The starting design is a 72-residue minibinder that lays its strands against a YugN-like family protein from Paenibacillus, with two helices adding further contacts.

Target sequence: MIIENSGLEGKTSDLAHLDESTHKLGFVRWQWEYYRATYDLKLEDRSNQAEYFLRINTRAIEGRLESPHAVLQIESVYIGRATFPHGMEYESPIPKPILNTATQRLQDLKALLD

Starting design: GIVYEFEIKGIEFEVNKVSKNLFDLYGYSEKKGSYGYILNMDRKELEKLIKAVETVDPEDLTLELIFEVLDQ

Structure prediction before any mutation:
Amino acid sequence: MIIENSGLEGKTSDLAHLDESTHKLGFVRWQWEYYRATYDLKLEDRSNQAEYFLRINTRAIEGRLESPHAVLQIESVYIGRATFPHGMEYESPIPKPILNTATQRLQDLKALLD
Amino acid sequence: GIVYEFEIKGIEFEVNKVSKNLFDLYGYSEKKGSYGYILNMDRKELEKLIKAVETVDPEDLTLELIFEVLDQ
Repeated sequence: MIIENSGLEGKTSDLAHLDESTHKLGFVRWQWEYYRATYDLKLEDRSNQAEYFLRINTRAIEGRLESPHAVLQIESVYIGRATFPHGMEYESPIPKPILNTATQRLQDLKALLD
Repeated sequence: GIVYEFEIKGIEFEVNKVSKNLFDLYGYSEKKGSYGYILNMDRKELEKLIKAVETVDPEDLTLELIFEVLDQ
């Protein structure tokens, strides 16, 4: 599920500030190459024992991710349901409490990145 | 869902459709000993990935080559 109107798409930050801001909110960064980074937040629904990941994709628009001064731009924000053992699927409905929590974390992140 | 699957030297990768123009690459990480998320692509980038996988000799195909193709 794409989360539209988060206010985050197109925002820029240096890597150091983005890492600090996302870490404060419980995100974990994934990076496999030098021009993309993805920030994941795990959200648990105890009522159905399901896990969801709120995912924020970024790209380097200046420099490379090895530098804390690299400038990243947020491209997409989406949420999916974790599948066993380590995948994601995007067809299941997102429970309203999970979506509300995700939306609040995105607003908190936006406030940190102003 | 999964819209494309391929291997690099026996290591499995899959492309998962998120939306009309957003696709996630997953693959097995030897470093982590587990299958995991790698990166995202739009439709144009997915087309570049498929072309590389289908045209490059299997012995020459590497994850680094895929990254180079997507970063151009």

The binder's second and third strands meet the target's R55, Y78 and Y90. Its fourth strand and second helix reach the target's W32 and R36, while its first helix pairs a glutamate with the target's R36 and R59. All structures and binding effects here are model predictions, so experiments might show something different.

What happens when we change D to E at position 24 and Y to F at position 37? Predicted affinity is higher, and this design becomes the reference, the one we build on and compare with. On the third strand, binder E24 keeps the salt bridge to target R55 and hydrogen bonds to target Y78 and Y90, and its longer side chain now packs against Y90 too. On the fourth, binder F37 gives up hydrogen bonds to target T38 and N57 but still rests on T38 and R55. Either mutation could be responsible.

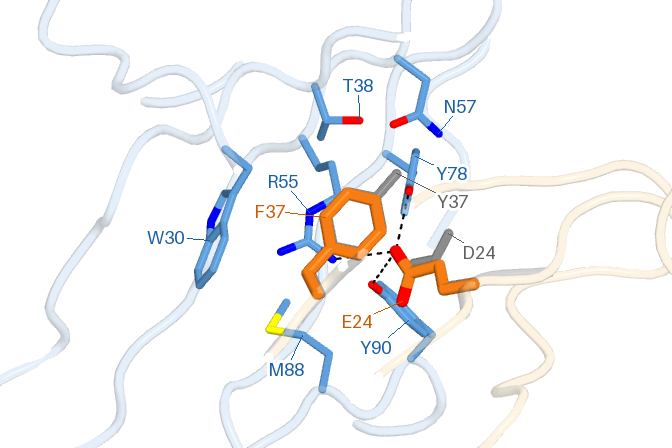
Y to F at position 37 and D to E at position 24, with old side chains gray, new ones orange, and target residues including T38, R55 and Y90 blue. Each close-up shows one of several predicted models, with close polar atoms joined by dashes; some don't hold up in repeat predictions, and the text doesn't count them.

How about V to R at position 18 with F to L at position 67? The design scores far below the reference, and the model cannot place it reliably. Binder V18 lay against target Y78 and Y90, and binder F67 against target E33. A long, charged arginine may fit poorly where the compact valine sat.

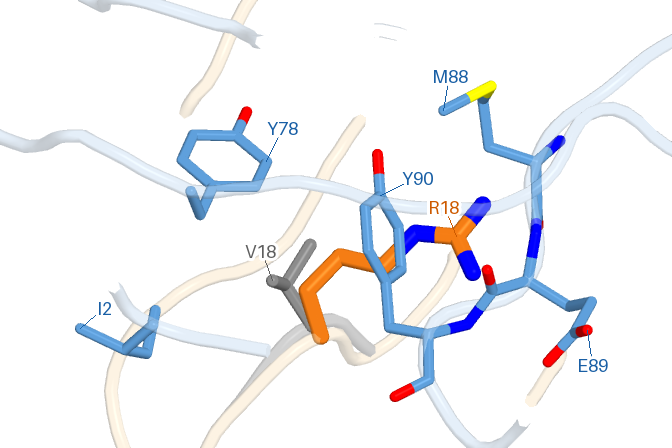
V to R at position 18, laid onto the earlier pose, near target Y78 and Y90.

What would N to A at position 40 and D to N at position 71 do? We get a design expected to be a stronger binder, and both mutations carry forward. Binder D71, on the second helix, formed a salt bridge with target R36 but sat close to the negative target E33. Neutral asparagine hydrogen-bonds to both, plausibly easing repulsion. Binder A40 retains the backbone hydrogen bond to target R36, and its contribution cannot be separated out.

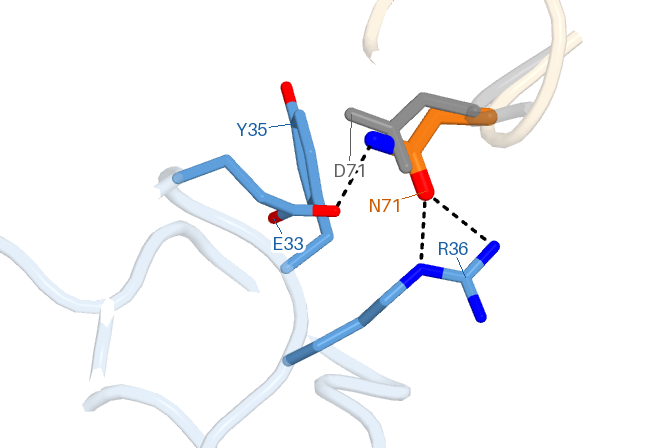
D to N at position 71, with target E33, Y35 and R36.

Does Y to R at position 28 make a difference? The design scores about the same, so the reference stands. The third-strand tyrosine leaned on target H86, while arginine finds no lasting partner, suggesting that this contact matters little.

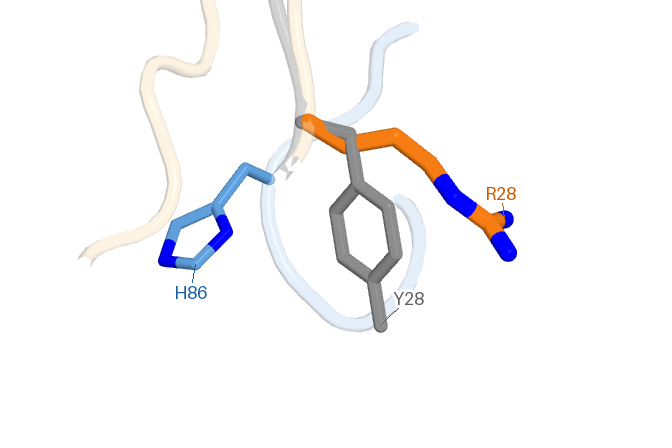
Y to R at position 28, beside target H86.

And Y to M at position 35? Predicted affinity is essentially unchanged, and we keep tyrosine. This fourth-strand side chain trades packing against target W32 for packing against target H86, apparently an even exchange.

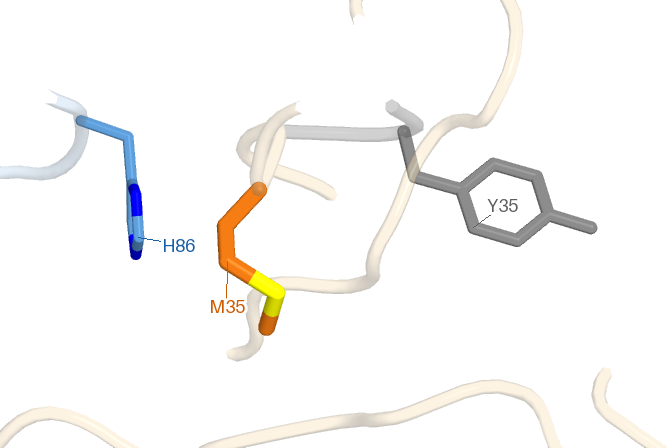
Y to M at position 35 near target H86, with the old binder laid onto the new pose.

What follows from V to L at position 18 and E to M at position 24? Predicted affinity is far lower, with no dependable bound arrangement. Both original residues packed against target Y78 and Y90. Methionine cannot replace glutamate's salt bridge to target R55, a likely cost, though the larger leucine may also contribute.

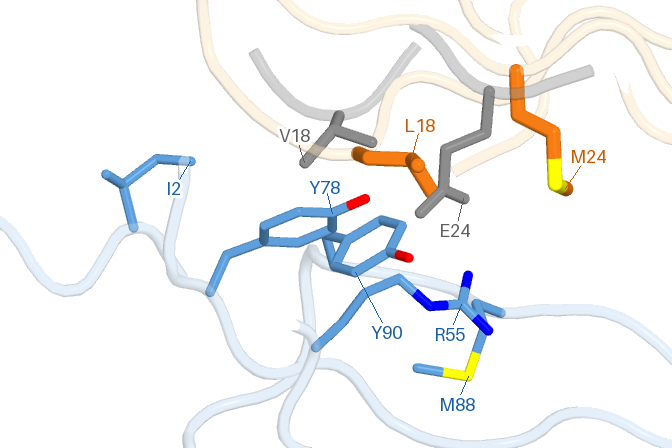
E to M at position 24 and V to L at position 18, laid onto the earlier pose, near target R55, Y78 and Y90.

How does L to I at position 22 fare? It scores level with the reference and is not kept. Both side chains pack against target Y78 from the third strand, so either hydrophobic shape seems to serve.

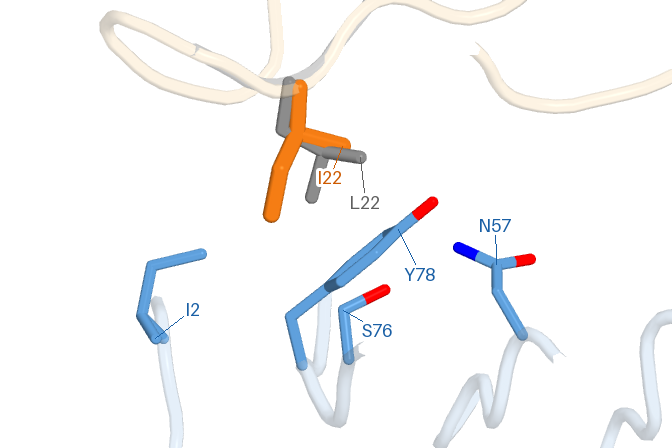
L to I at position 22, with target S76 and Y78.

What if we pair A to S at position 40 with E to P at position 45? The result is expected to be a much weaker binder. Serine adds a hydrogen bond to target Y78, but proline forfeits the glutamate's salt bridges to target R36 and R59 and may disturb the first helix. Binder D42 also ends up near the like-charged target E75.

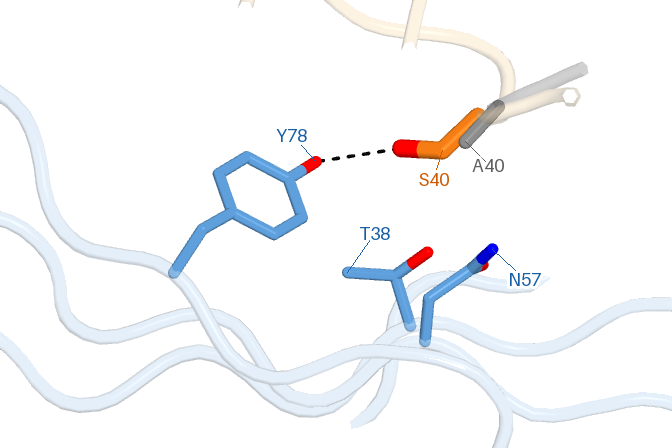
A to S at position 40, with target T38, N57 and Y78.

Where do I to V at position 38 and A to Q at position 40 take us? The design scores far below the reference. Valine still meets target W32, and glutamine adds hydrogen bonds to target N57 and R59, while binder F37 loses touch with target W30. These contacts do not readily explain so large a drop.

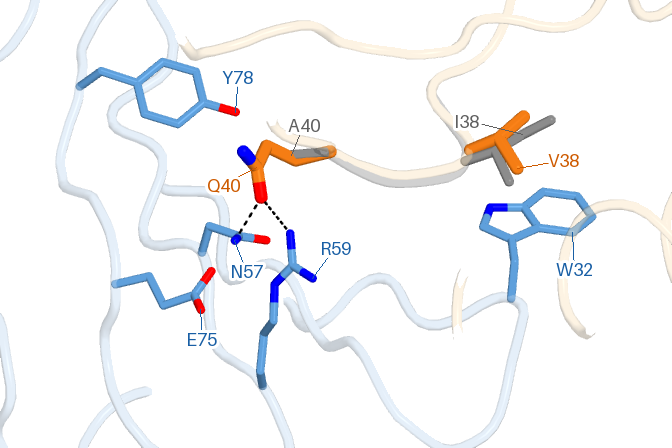
A to Q at position 40 and I to V at position 38, with target W32, N57 and R59.

What do you expect from E to K at position 24 and N to R at position 71? Predicted affinity is much lower, and no trustworthy complex emerges. Binder E24 paired with target R55, and binder N71 hydrogen-bonded to target R36. Both mutations would put positive charge beside these arginines, so repulsion is a reasonable inference.

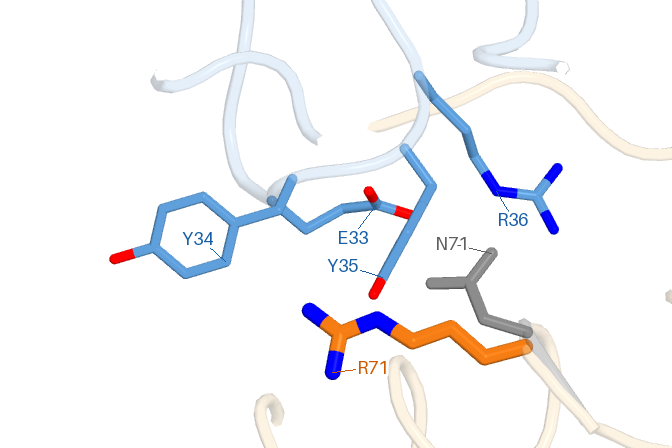
N to R at position 71, laid onto the earlier pose, near target E33, Y35 and R36.

How do M to L at position 41 and F to N at position 67 compare with the reference? Together they score far below it. Binder residue 41 only grazes target R36 either way. On the second helix, asparagine replaces phenylalanine's packing against target W32 with a hydrogen bond, and binder F37 loses its backbone bond to that tryptophan. Losing the aromatic cover may be the larger cost.

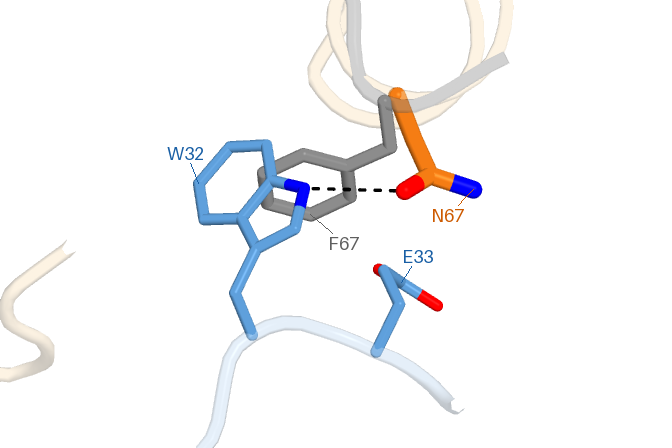
F to N at position 67, with target W32 and E33.

What about G to I at position 36? This design scores above the reference and takes its place. Glycine made no lasting contact, whereas isoleucine reaches from the fourth strand onto target W32, probably burying more of its ring. Elsewhere, binder E14 gains a hydrogen bond to target H86, and binder S34 settles against target F84 and P85.

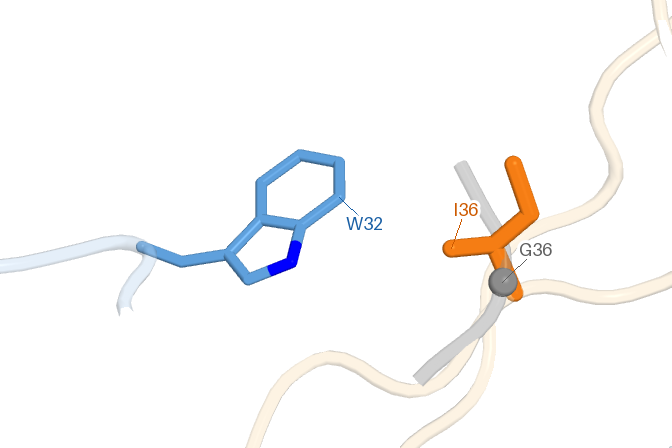
G to I at position 36, beside target W32.

What comes of I to L at position 2 and L to F at position 63? A much weaker binder is predicted. The binder's first strand loses its contact with target H86, and phenylalanine on the second helix hardly reaches target W32, where leucine packed. Shape seems to matter even among hydrophobic residues.

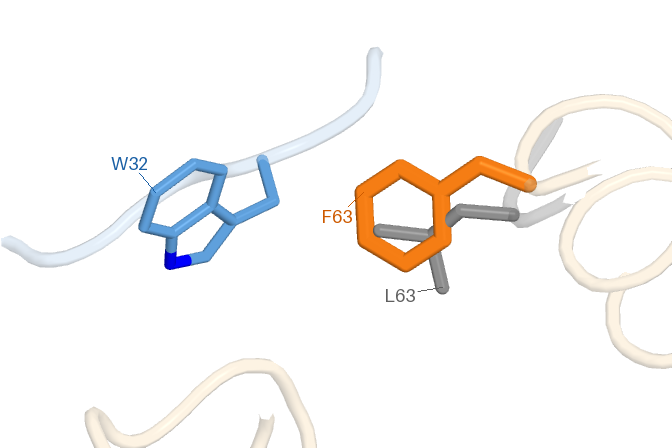
L to F at position 63, beside target W32.

Which way do N to A at position 16 and A to N at position 40 move things? Predicted affinity is lower. Alanine on the second strand loses the hydrogen bond to the backbone of target M88. Binder N40 gains contact with target N57 and a hydrogen bond to target Y78, which either fail to compensate or carry a cost of their own.

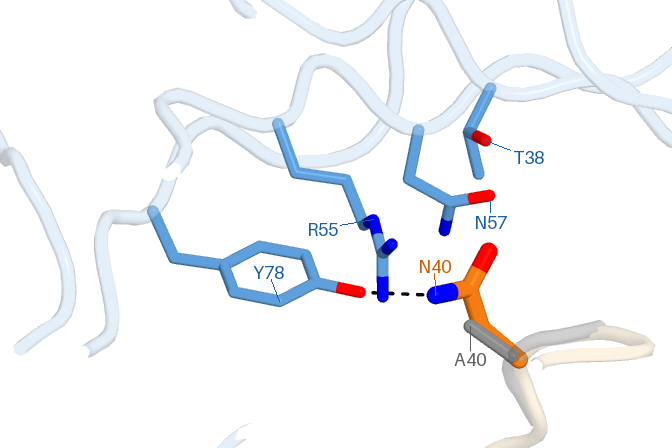
A to N at position 40, with target N57 and Y78.

What is the effect of L to R at position 22 with E to S at position 45? The design scores far below the reference, and its placement is uncertain. Binder L22 rested on target Y78, and binder E45 bridged target R36 and R59. Adding positive charge while removing negative charge probably suits this arginine-rich face poorly.

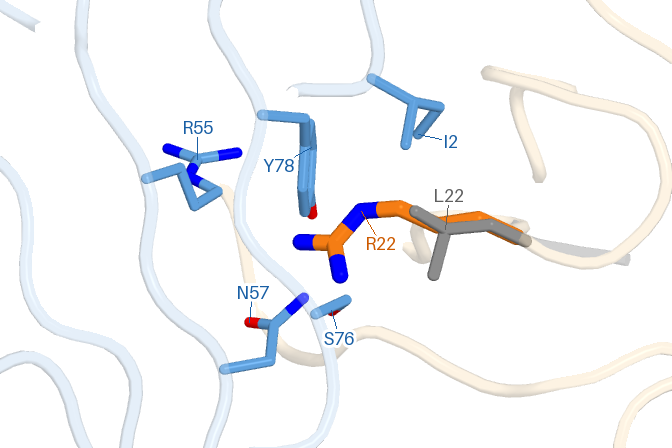
L to R at position 22, laid onto the earlier pose, near target R55 and Y78.

How would Y to N at position 26 and F to G at position 67 turn out? The design is expected to be a weaker binder. The shorter asparagine loses the hydrogen bond to target R55, and glycine has no side chain to cover target W32. Binder E14 and S34 also lose their contacts with the target's loop, so the cost may be shared.

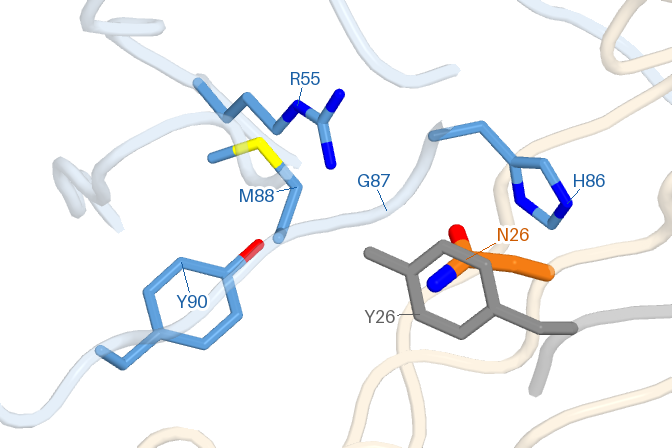
Y to N at position 26, with target R55, H86 and M88.

Does E to S at position 14 shift the balance? Predicted affinity holds about steady, and glutamate stays. Serine loses the second strand's hydrogen bond to target H86, so that bond is unlikely to explain the earlier gain from binder I36.

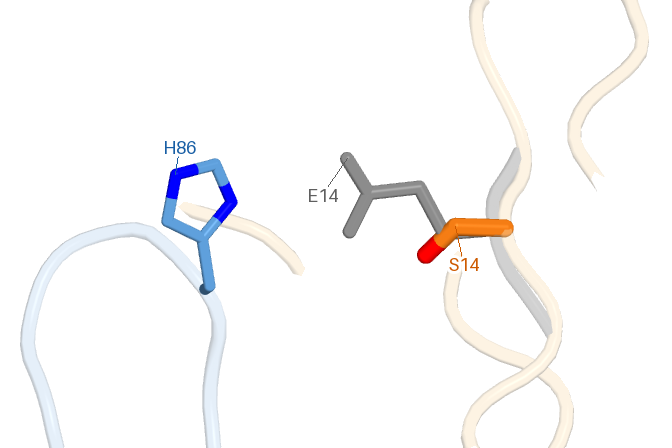
E to S at position 14, beside target H86.

What does E to A at position 24 do? It scores far below the reference. Alanine merely brushes target Y90, giving up the salt bridge to target R55 and the hydrogen bonds to target Y78 and Y90. Because this mutation comes alone, the loss can be assigned to position 24.

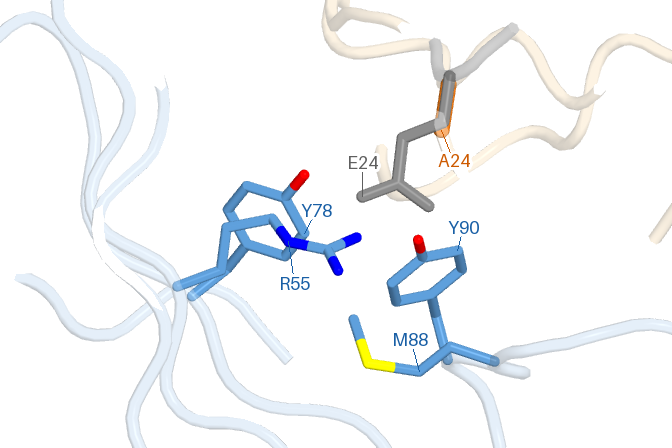
E to A at position 24, with target R55, Y78 and Y90.

The best design overall carries E24, I36, F37, A40 and N71. It scores far above the start, and the model is confident of its interface.

Final design: GIVYEFEIKGIEFEVNKVSKNLFELYGYSEKKGSYIFILAMDRKELEKLIKAVETVDPEDLTLELIFEVLNQ

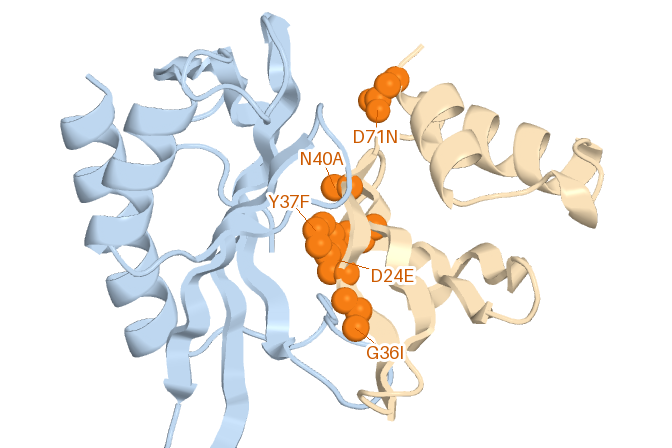
The final complex, with the target pale blue, the binder pale orange, and side chains that differ from the start as orange spheres.

So what does this target want? The predictions most clearly favor an acidic side chain at binder position 24, joining target R55, Y78 and Y90, with hydrophobic binder V18 and L22 nearby. They also favor nonpolar cover for target W32. Binder I36 helps on its own, while the case for binder I38, L63 and F67 rests on contacts and paired mutations. With the same caution, they favor glutamate at 45 facing the target's arginines, neutral asparagine at 71, an aromatic ring at 37 and a small alanine at 40. Side-chain contacts with target H86 from positions 14 and 28 look dispensable. The predictions argue against removing the salt bridges at 24 and 45, placing positive charge near the target's arginines, or giving up packing for an extra hydrogen bond.